# Designing an antibody Fv against an FDX-ACB domain

The target was the FDX-ACB domain of the phenylalanine–tRNA ligase beta subunit from Corynebacterium glutamicum.

Target sequence: SSFPALHQDIALVVDETIPAEDVRAVVEAGAGELIETVELFDVYRSEQLGENKKSLAFSLRFRATDRTLTDEEANEARLQAAELAKEKFNAEMR

Starting heavy (HC) and light (LC) chains, each numbered sequentially: VH: EVQLVESGGGLVQPGGSLRLSCAASGFTGNPRVMNWVRQAPGKGLEWVGQIYDESYDYTTHYAESVKGRFTISRDDSKNSLYLQMNSLKTEDTAVYYCARLPSDPYIKSTYWGQGTTVTVSS VL: DIVMTQTPLSLSVTPGQPASISCKSSQSLVDSDGYTLLNWVLQKPGQSPQRLIYEASNRDSGVPDRFSGSGSGTDFTLKISRVEAEDVGVYYCMQYYELPTFGQGTKLEIK

Predicted structure:
């Protein structure tokens, strides 16, 4: 597609035992048909996040085949991805 | 383990140029944003500038005090960050740190290098 | 630019006693998602800076629980419930709501 991409980020706190790739795949699935890429770019741990928790940050690139996306469309897709991750992994957006 | 190692500091005369390097290792993927921060002798921390990654077209921003004289670049194939300093002034004398500082609310990790010293003196 | 103002600029504290450092920003640091974009950073003598607190109140990895951050909007406080010798250094608040700026720093010394 020649239409411009729209970039957003998401950070999800999940249990340490959940592989980052499993979370990435769920974010990709939850984001729907406008998602082009989901890339992990940060992994963070601290005592204050909680025992056996990690924060995963993903870069989201959205693109439509037939139009320029609005910020609202991309944000809605981002929130849908977060909701699916919450359902699958009890992930919390933080 | 993530490491940031600065190099290239030294003594230079006013009006001169110097190029600093920062070697990064241990990151997951390319850092979204990298920063230069400096600290003059006996003074506080001063942000110098930043550069975004390829997804943001390597956009740069600079503190007013260095705008037009300093240029930040990066080479992701070498995991390296650079600071080209031209038209140096005595007030540019400082320890220069490369750092991963948050530039959006989603990045939790932060890292600082050990610093490299630049002295601008006749 | 967002101006960050710290008080006091210098503290001298008896070991075991509490310490409190104030940071005030020239505008709100709360973003559209509700994050407060304020860090506290410590530079120990002869060392590089290291983050203590992110998002105003969250302790970074490895930071003892005697450190706590609070505040929102424009007024922020870092507290140390019982100061230890290893806490000596210069404390900075830093905003990243826009291009980063630091407070002037607060030097903490042991009496």
């Amino acid at each position: 597609s020649s239409f411009p991409a729209l970039h957003q980020d998401i950070a999800l706190v999940v249990d340490e035992t959940i592989p980052a790739e499993d979370v990435r795949a769920v974010v990709e699935a939850g984001a729907g048909e406008l998602i082009e890429t989901v890339e992990l770019f940060d992994v963070y741990r601290s005592e204050q996040l909680g025992e056996n928790k990690k924060s995963l940050a993903f870069s989201l690139r959205f693109r439509a085949t037939d139009r320029t996306l609005t910020d609202e469309e991309a944000n809605e897709a981002r929130l849908q991805a977060a909701e699916l991750a919450k359902e699958k992994f009890n992930a919390e957006m933080r | 383990e993530v490491q940031l190692v600065e190099s290239g500091g030294g003594l230079v005369q006013p009006g001169g140029s110097l190029r600093l390097s920062c070697a990064a290792s241990g990151f997951t993927g390319n850092p979204r944003v990298m920063n230069w921060v400096r600290q003059a002798p006996g003074k506080g921390l001063e942000w110098v500038g930043q550069i975004y990654d390829e997804s943001y077209d390597y956009t740069t921003h600079y503190a007013e005090s260095v705008k037009g004289r300093f240029t930040i670049s990066r080479d992701d194939s070498k995991n390296s960050l650079y600071l080209q300093m031209n038209s140096l002034k005595t007030e540019d004398t400082a320890v220069y740190y490369c750092a991963r500082l948050p530039s959006d609310p989603y990045i939790k990790s932060t890292y600082w290098g050990q610093g490299t010293t630049v002295t601008v003196s006749s | 630019d967002i101006v960050m103002t710290q008080t006091p600029l210098s503290l001298s504290v008896t070991p075991g006693q509490p310490a409190s450092i104030s940071c005030k920003s020239s505008q709100s640091l709360v973003d559209s998602d509700g994050y407060t974009l304020l860090n506290w950073v410590l530079q120990k003598p002869g060392q590089s800076p290291q983050r203590l607190i992110y998002e105003a109140s969250n302790r970074d990895s490895g930071v003892p629980d005697r450190f706590s951050g609070s505040g929102s909007g424009t007024d922020f406080t870092l507290k140390i419930s019982r100061v230890e010798a290893e806490d000596v250094g210069v404390y900075y608040c830093m905003q990243y709501y826009e291009l980063p700026t630091f407070g002037q720093g607060t030097k903490l010394e042991i009496k």

All structures and outcomes were computed rather than measured, with a model's score standing in for binding.

## Variant 1

The swaps were isoleucine in place of HC Thr28, which touched target Leu40, and aspartate in place of LC Tyr35, which lay against target Arg94 and hydrogen-bonded to its backbone. The ranking barely moved, so the starting design remained the current lead. HC Ile28 added contact with target Val43, while LC Asp35 found no steady partner. Gain and loss may have cancelled.

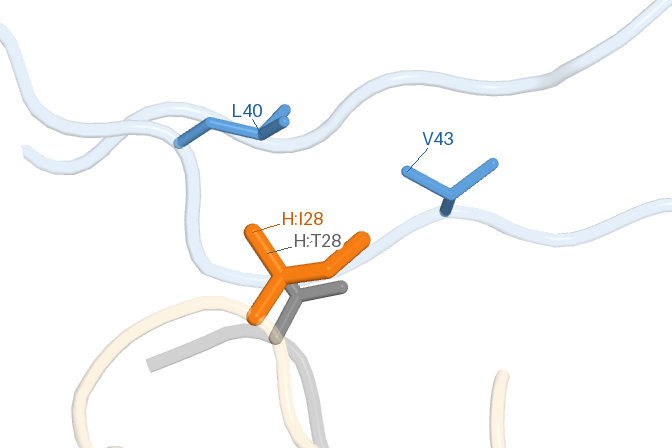
Isoleucine (orange) in place of HC Thr28 (gray), with target Leu40 and Val43 (blue). Throughout, dashed lines are the polar contacts of just the one model drawn; the description keeps to bonds found in a majority of the models.

## Variant 2

Alanine went in place of HC Ser55, which grazed target His7, and arginine in place of HC Lys108, which touched target Tyr44 and bonded through its backbone to target Asp42. This variant ranked lower. HC Ala55 engaged target His7, but HC Arg108 lost the backbone bond and approached target Arg94, where like charges probably repelled.

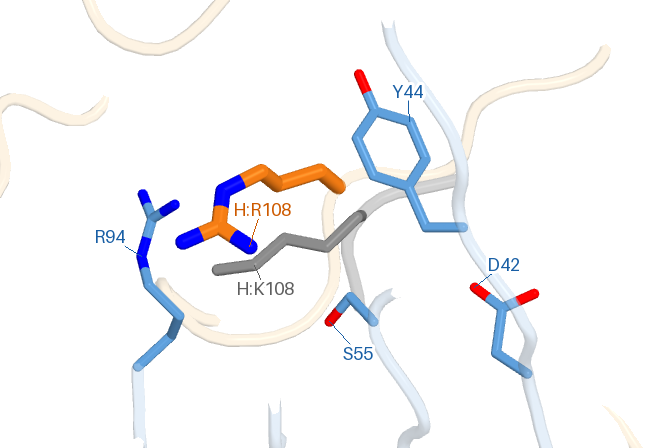
Arginine in place of HC Lys108, with target Asp42, Tyr44 and Arg94.

## Variant 3

Phenylalanine was tried in place of HC Tyr106, which covered target Asp9, Ile10 and Ala11, with asparagine in place of LC Asp33, which formed a salt bridge with target Arg78. The pair was far inferior by the score. No reliable pose emerged, leaving the roles of the lost hydroxyl and lost charge unresolved.

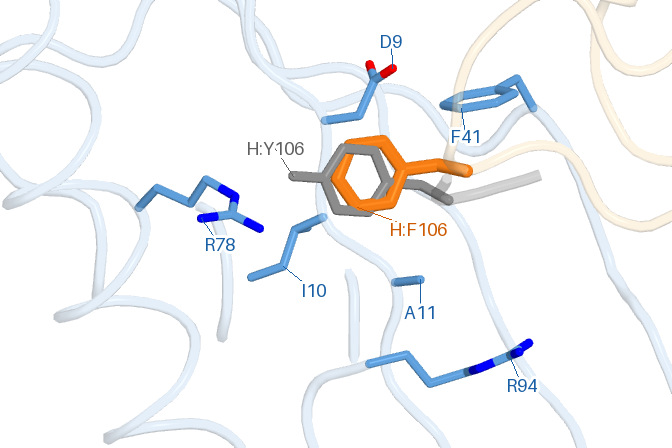
Phenylalanine in place of HC Tyr106, with target Asp9, Ile10, Ala11 and Arg78.

## Variant 4

This variant carried glycine in place of HC Ser55, near target His7, and leucine in place of HC Lys108, the CDR-H3 residue contacting target Asp42 and Tyr44. It ranked higher and became the current lead. HC Leu108 kept those contacts and also leaned on target Arg94, which gained a hydrogen bond to the HC Pro105 backbone. Uncharged leucine plausibly suited a site between an aromatic ring and an arginine, although the glycine may have contributed.

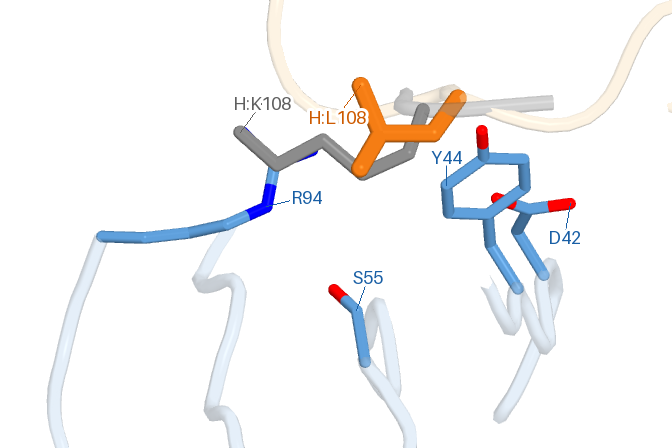
Leucine in place of HC Lys108, with target Asp42, Tyr44 and Arg94.

## Variant 5

The HC received phenylalanine in place of Arg32, alanine in place of Ile107 and tryptophan in place of Leu108. On the target, the arginine had bonded to Asp9 and Ser59, the isoleucine had touched Phe41, and the leucine had met Asp42, Tyr44 and Arg94. The result ranked far lower and could not be placed confidently. Lost polar bonds, lost packing or excess bulk could each have been responsible.

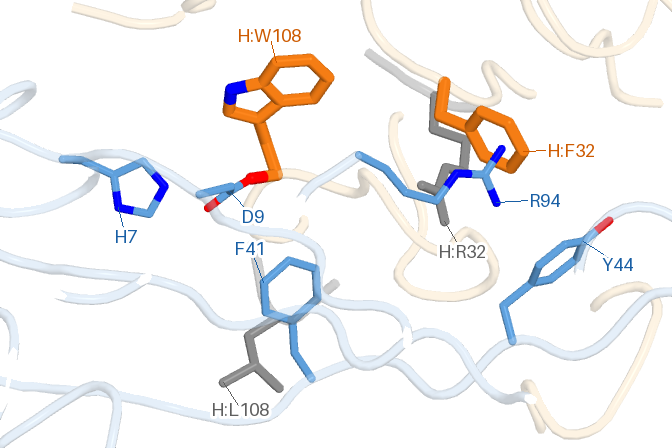
Tryptophan in place of HC Leu108 and phenylalanine in place of HC Arg32, with target Asp9, Phe41 and Tyr44 and the old binder overlaid on the new pose.

## Variant 6

The HC swaps were valine in place of Thr28, beside target Leu40 and Val43; phenylalanine in place of Ile107, against target Phe41; and tryptophan in place of Ser109, hydrogen-bonded to target Asp42 and Val43. By the score, this combination was far inferior. Its pose was uncertain, but tryptophan may have been too large for the serine's polar niche.

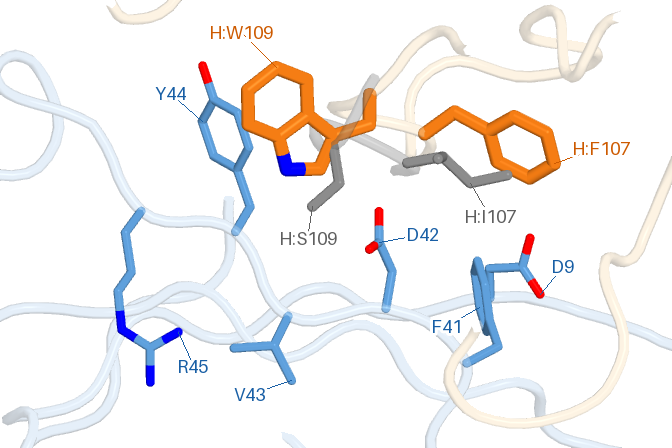
Tryptophan in place of HC Ser109 and phenylalanine in place of HC Ile107, with target Phe41, Asp42 and Val43.

## Variant 7

Tyrosine went in place of HC Pro105, whose backbone bonded to target Arg94, and lysine in place of HC Leu108, between target Tyr44 and Arg94. The variant ranked about level with the current lead, which was kept. HC Tyr105 added packing and hydrogen bonding to target Arg94, perhaps offsetting the lysine's nearby positive charge.

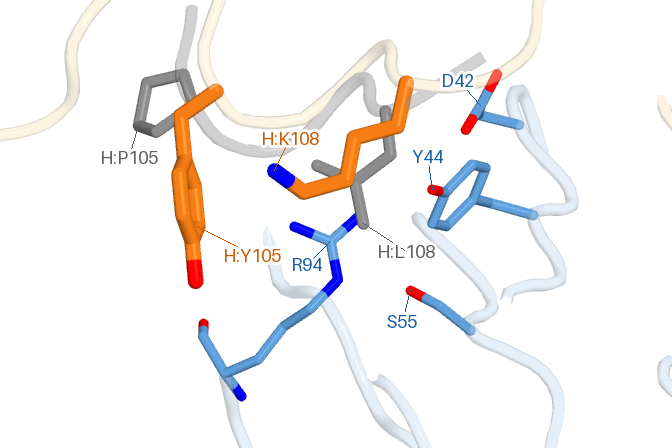
Lysine in place of HC Leu108 and tyrosine in place of HC Pro105, with target Tyr44 and Arg94.

## Variant 8

Lysine in place of HC Leu108, the neighbor of target Tyr44 and Arg94, was paired with valine in place of HC Ile107, which touched target Phe41. This pairing ranked lower. The valine still reached Phe41, but HC Arg32 lost its packing there and HC Arg100 its hydrogen bond, suggesting a looser fit along that target strand.

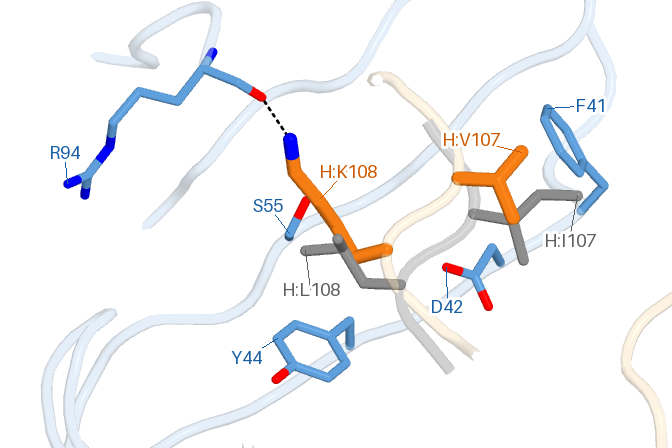
Lysine in place of HC Leu108 and valine in place of HC Ile107, with target Phe41, Tyr44 and Arg94.

## Variant 9

The HC took serine in place of Pro105, phenylalanine in place of Ile107 and glutamate in place of Leu108. Together, the old residues had contacted target Phe41, Asp42, Tyr44 and Arg94. The variant proved inferior by the score. HC Glu108 formed a salt bridge with target Arg94, but HC Arg100 lost its bridge to target Asp42. The new charge pair apparently did not repay the disruption nearby.

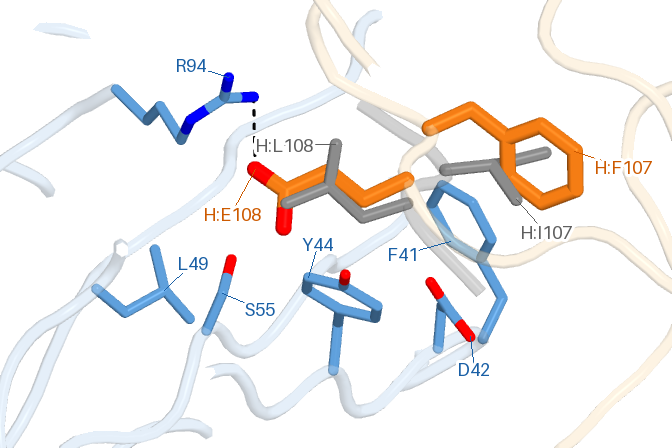
Glutamate in place of HC Leu108 and phenylalanine in place of HC Ile107, with target Phe41, Asp42 and Arg94.

## Variant 10

Arginine was put in place of HC Leu108, which rested on target Tyr44 and Arg94, and isoleucine in place of LC Ser61, which contacted target Tyr44 and Ser46. The design ranked far lower, with no dependable pose. Repulsion from target Arg94 would fit variant 2, though crowding by the isoleucine was also possible.

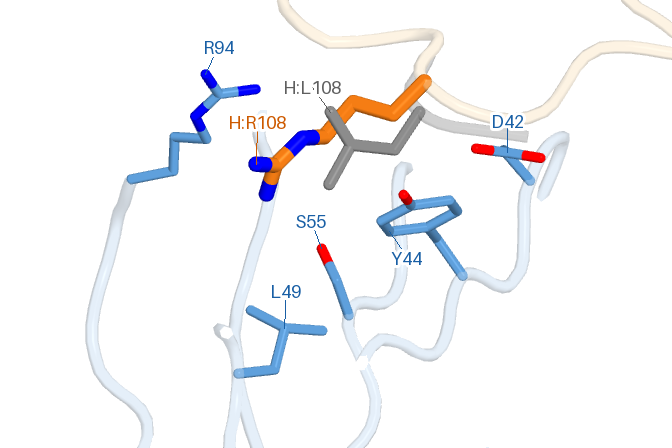
Arginine in place of HC Leu108, with target Tyr44, Leu49 and Arg94.

## Variant 11

Tyrosine in place of LC Ser61, beside target Tyr44 and Ser46, accompanied phenylalanine in place of HC Tyr106, which covered target Asp9 through Ala11 and hydrogen-bonded to target Arg78 and Arg94. A lower rank followed. HC Phe106 lost those bonds, and LC Tyr61 only skimmed the target. The LC Gly62 backbone also released target Glu47, so the bulkier neighbor may have displaced it.

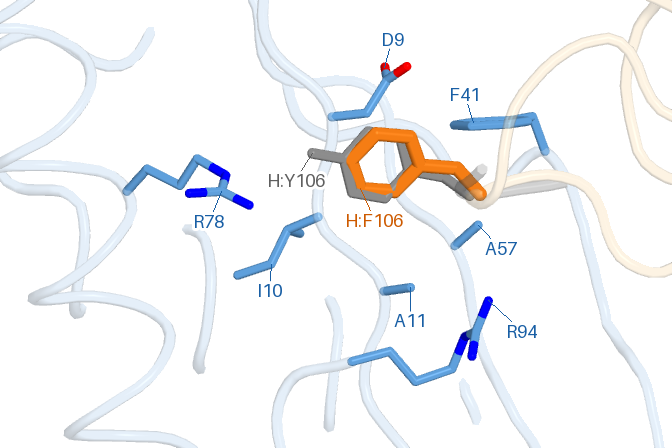
Phenylalanine in place of HC Tyr106, with target Asp9, Ile10, Arg78 and Arg94.

## Variant 12

Phenylalanine in place of HC Tyr106, over target Asp9 through Ala11, now came with alanine in place of HC Gly55, which brushed target His7. The score was essentially unchanged, and the current lead stayed. The ring kept its packing without the hydrogen bonds, while the alanine settled against His7. The hydroxyl thus seemed dispensable, casting suspicion on the LC swaps in variants 3 and 11.

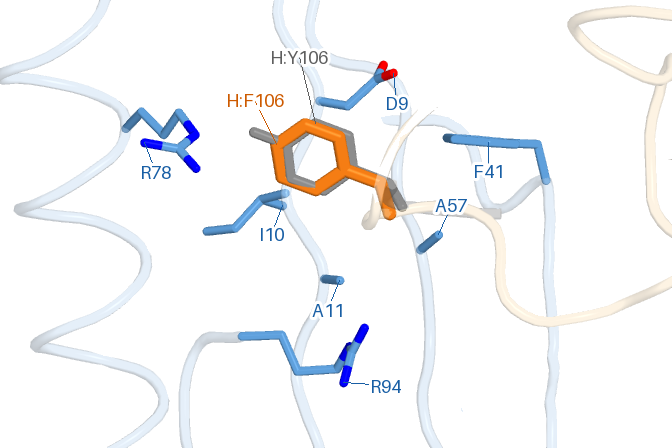
Phenylalanine in place of HC Tyr106, with target Asp9, Ile10 and Ala11.

## Variant 13

Glutamate went in place of both HC Thr28, which touched target Leu40 and Val43, and HC Ile107, which touched target Phe41. Far superior by the score, this became the current lead. HC Glu28 kept the Val43 contact and formed a salt bridge with target Arg45, while HC Asn30 gained a backbone-to-backbone hydrogen bond with target Leu40. Better anchoring of CDR-H1 was a plausible reason. HC Glu107 lay against target Phe41 and Asp42, but neither swap was tested alone.

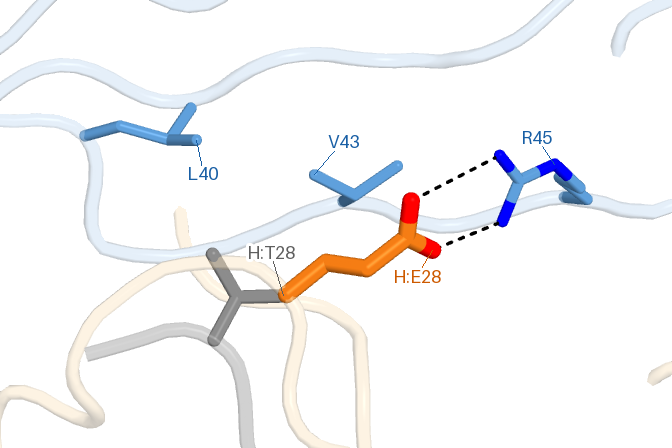
Glutamate in place of HC Thr28, with target Leu40, Val43 and Arg45.

## Variant 14

The swaps were phenylalanine in place of HC Gly29, isoleucine in place of HC Arg32 and asparagine in place of LC Arg59. HC Arg32 had engaged target Asp9, Phe41 and Ser59, whereas the others had only grazed target Leu40 and Gln48, respectively. The variant ranked far lower, and its pose was unresolved. As in variant 5, removing the partner of target Asp9 was a possible cause.

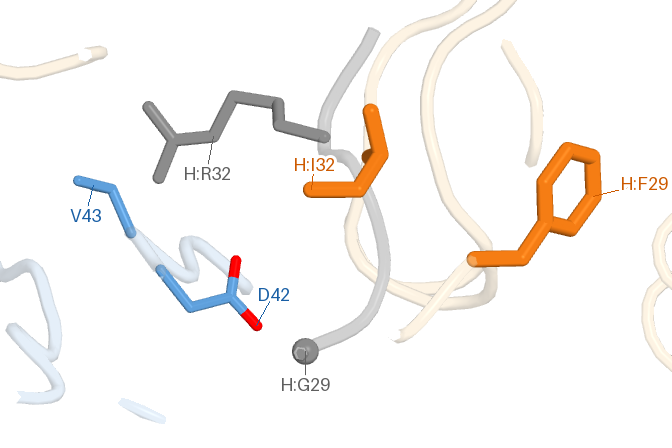
Isoleucine in place of HC Arg32 and phenylalanine in place of HC Gly29, with target Asp42 and Val43 and the old binder overlaid on the new pose.

## Variant 15

The HC received lysine in place of Asn30, arginine in place of Pro105 and phenylalanine in place of Tyr106. The asparagine's backbone had bonded to target Leu40, and the other backbones to target Arg94. This set ranked slightly higher and became the current lead. Those bonds persisted, and HC Phe106 rested on target Asp9 and Ile10. HC Arg105 added a hydrogen bond to the target Arg94 backbone but sat near the positive charges of target Arg78 and Arg94, perhaps limiting the gain.

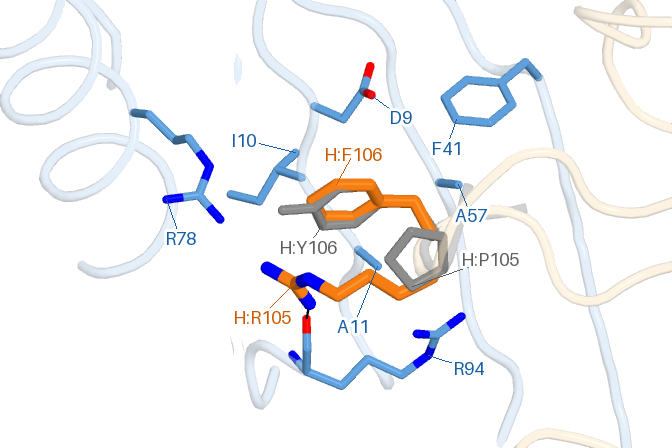
Phenylalanine in place of HC Tyr106 and arginine in place of HC Pro105, with target Asp9, Ile10, Arg78 and Arg94.

## Variant 16

Asparagine was tried in place of both HC Glu28, the partner of target Arg45, and HC Asp104, close to the like-charged target Asp9. The result roughly tied with the current lead and was not kept. The Arg45 bridge disappeared, but HC Asn104 hydrogen-bonded to target Asp9 and HC Lys30 paired with target Glu39, possibly compensating.

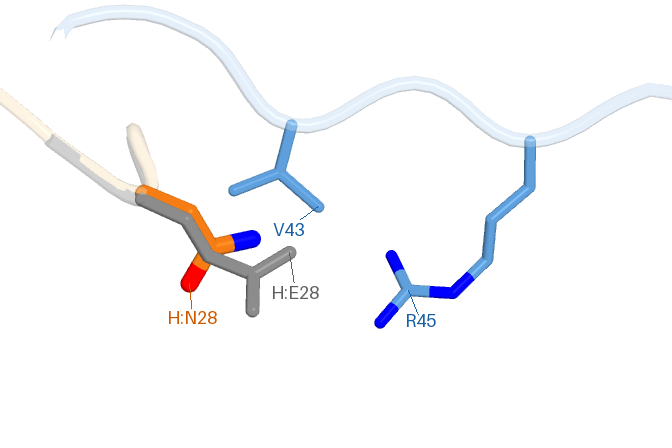
Asparagine in place of HC Glu28, with target Val43 and Arg45.

## Variant 17

Leucine went in place of HC Tyr56, which scarcely reached target His7, and proline in place of HC Asp104, near target Asp9. This variant was inferior by the score. The leucine nestled against His7, but the proline made no lasting contact, and HC Arg32 lost its hydrogen bond to target Ser59. Proline's rigidity may have distorted CDR-H3.

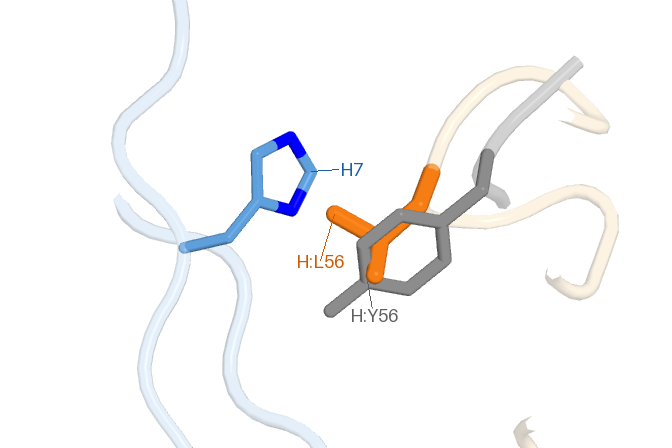
Leucine in place of HC Tyr56, with target His7.

## What the predictions favored

Variant 15 was the overall best and ranked far higher than the start. It carried HC Gly55 and Leu108 from variant 4, HC Glu28 and Glu107 from variant 13, and its own HC Lys30, Arg105 and Phe106.

Final sequences: VH: EVQLVESGGGLVQPGGSLRLSCAASGFEGKPRVMNWVRQAPGKGLEWVGQIYDEGYDYTTHYAESVKGRFTISRDDSKNSLYLQMNSLKTEDTAVYYCARLPSDRFELSTYWGQGTTVTVSS VL: DIVMTQTPLSLSVTPGQPASISCKSSQSLVDSDGYTLLNWVLQKPGQSPQRLIYEASNRDSGVPDRFSGSGSGTDFTLKISRVEAEDVGVYYCMQYYELPTFGQGTKLEIK

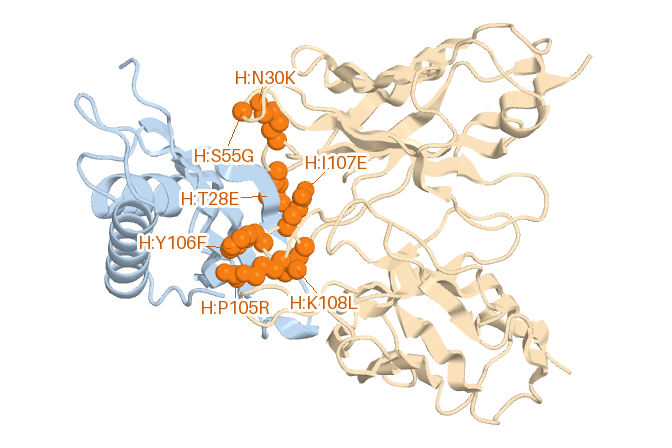
The final complex, with the target pale blue, the binder pale orange and side chains that differ from the start as orange spheres.

The modelled interface centered on target Leu40 through Gln48, with further anchors at Asp9 and Arg94. The predictions favored complementary charges: HC Arg32 at target Asp9, HC Arg100 at target Asp42, and HC Glu28 at target Arg45. That glutamate arrived together with HC Glu107, and its bridge appeared replaceable by other polar contacts.

In CDR-H3, they favored an aromatic ring at HC 106, with or without a hydroxyl, nonpolar leucine at HC 108 between target Tyr44 and Arg94, and small, hydrogen-bonding serine at HC 109. The LC was best left unchanged, with its Tyr54, Asn58 and Asp60 through Gly62 lining target Tyr44 through Gln48.

Although every swap was tested alongside others, the predictions argued against a hydrophobic replacement for HC Arg32, arginine or tryptophan at HC 108, proline at HC 104, asparagine at LC 33, and bulky side chains at HC 109 or LC 61.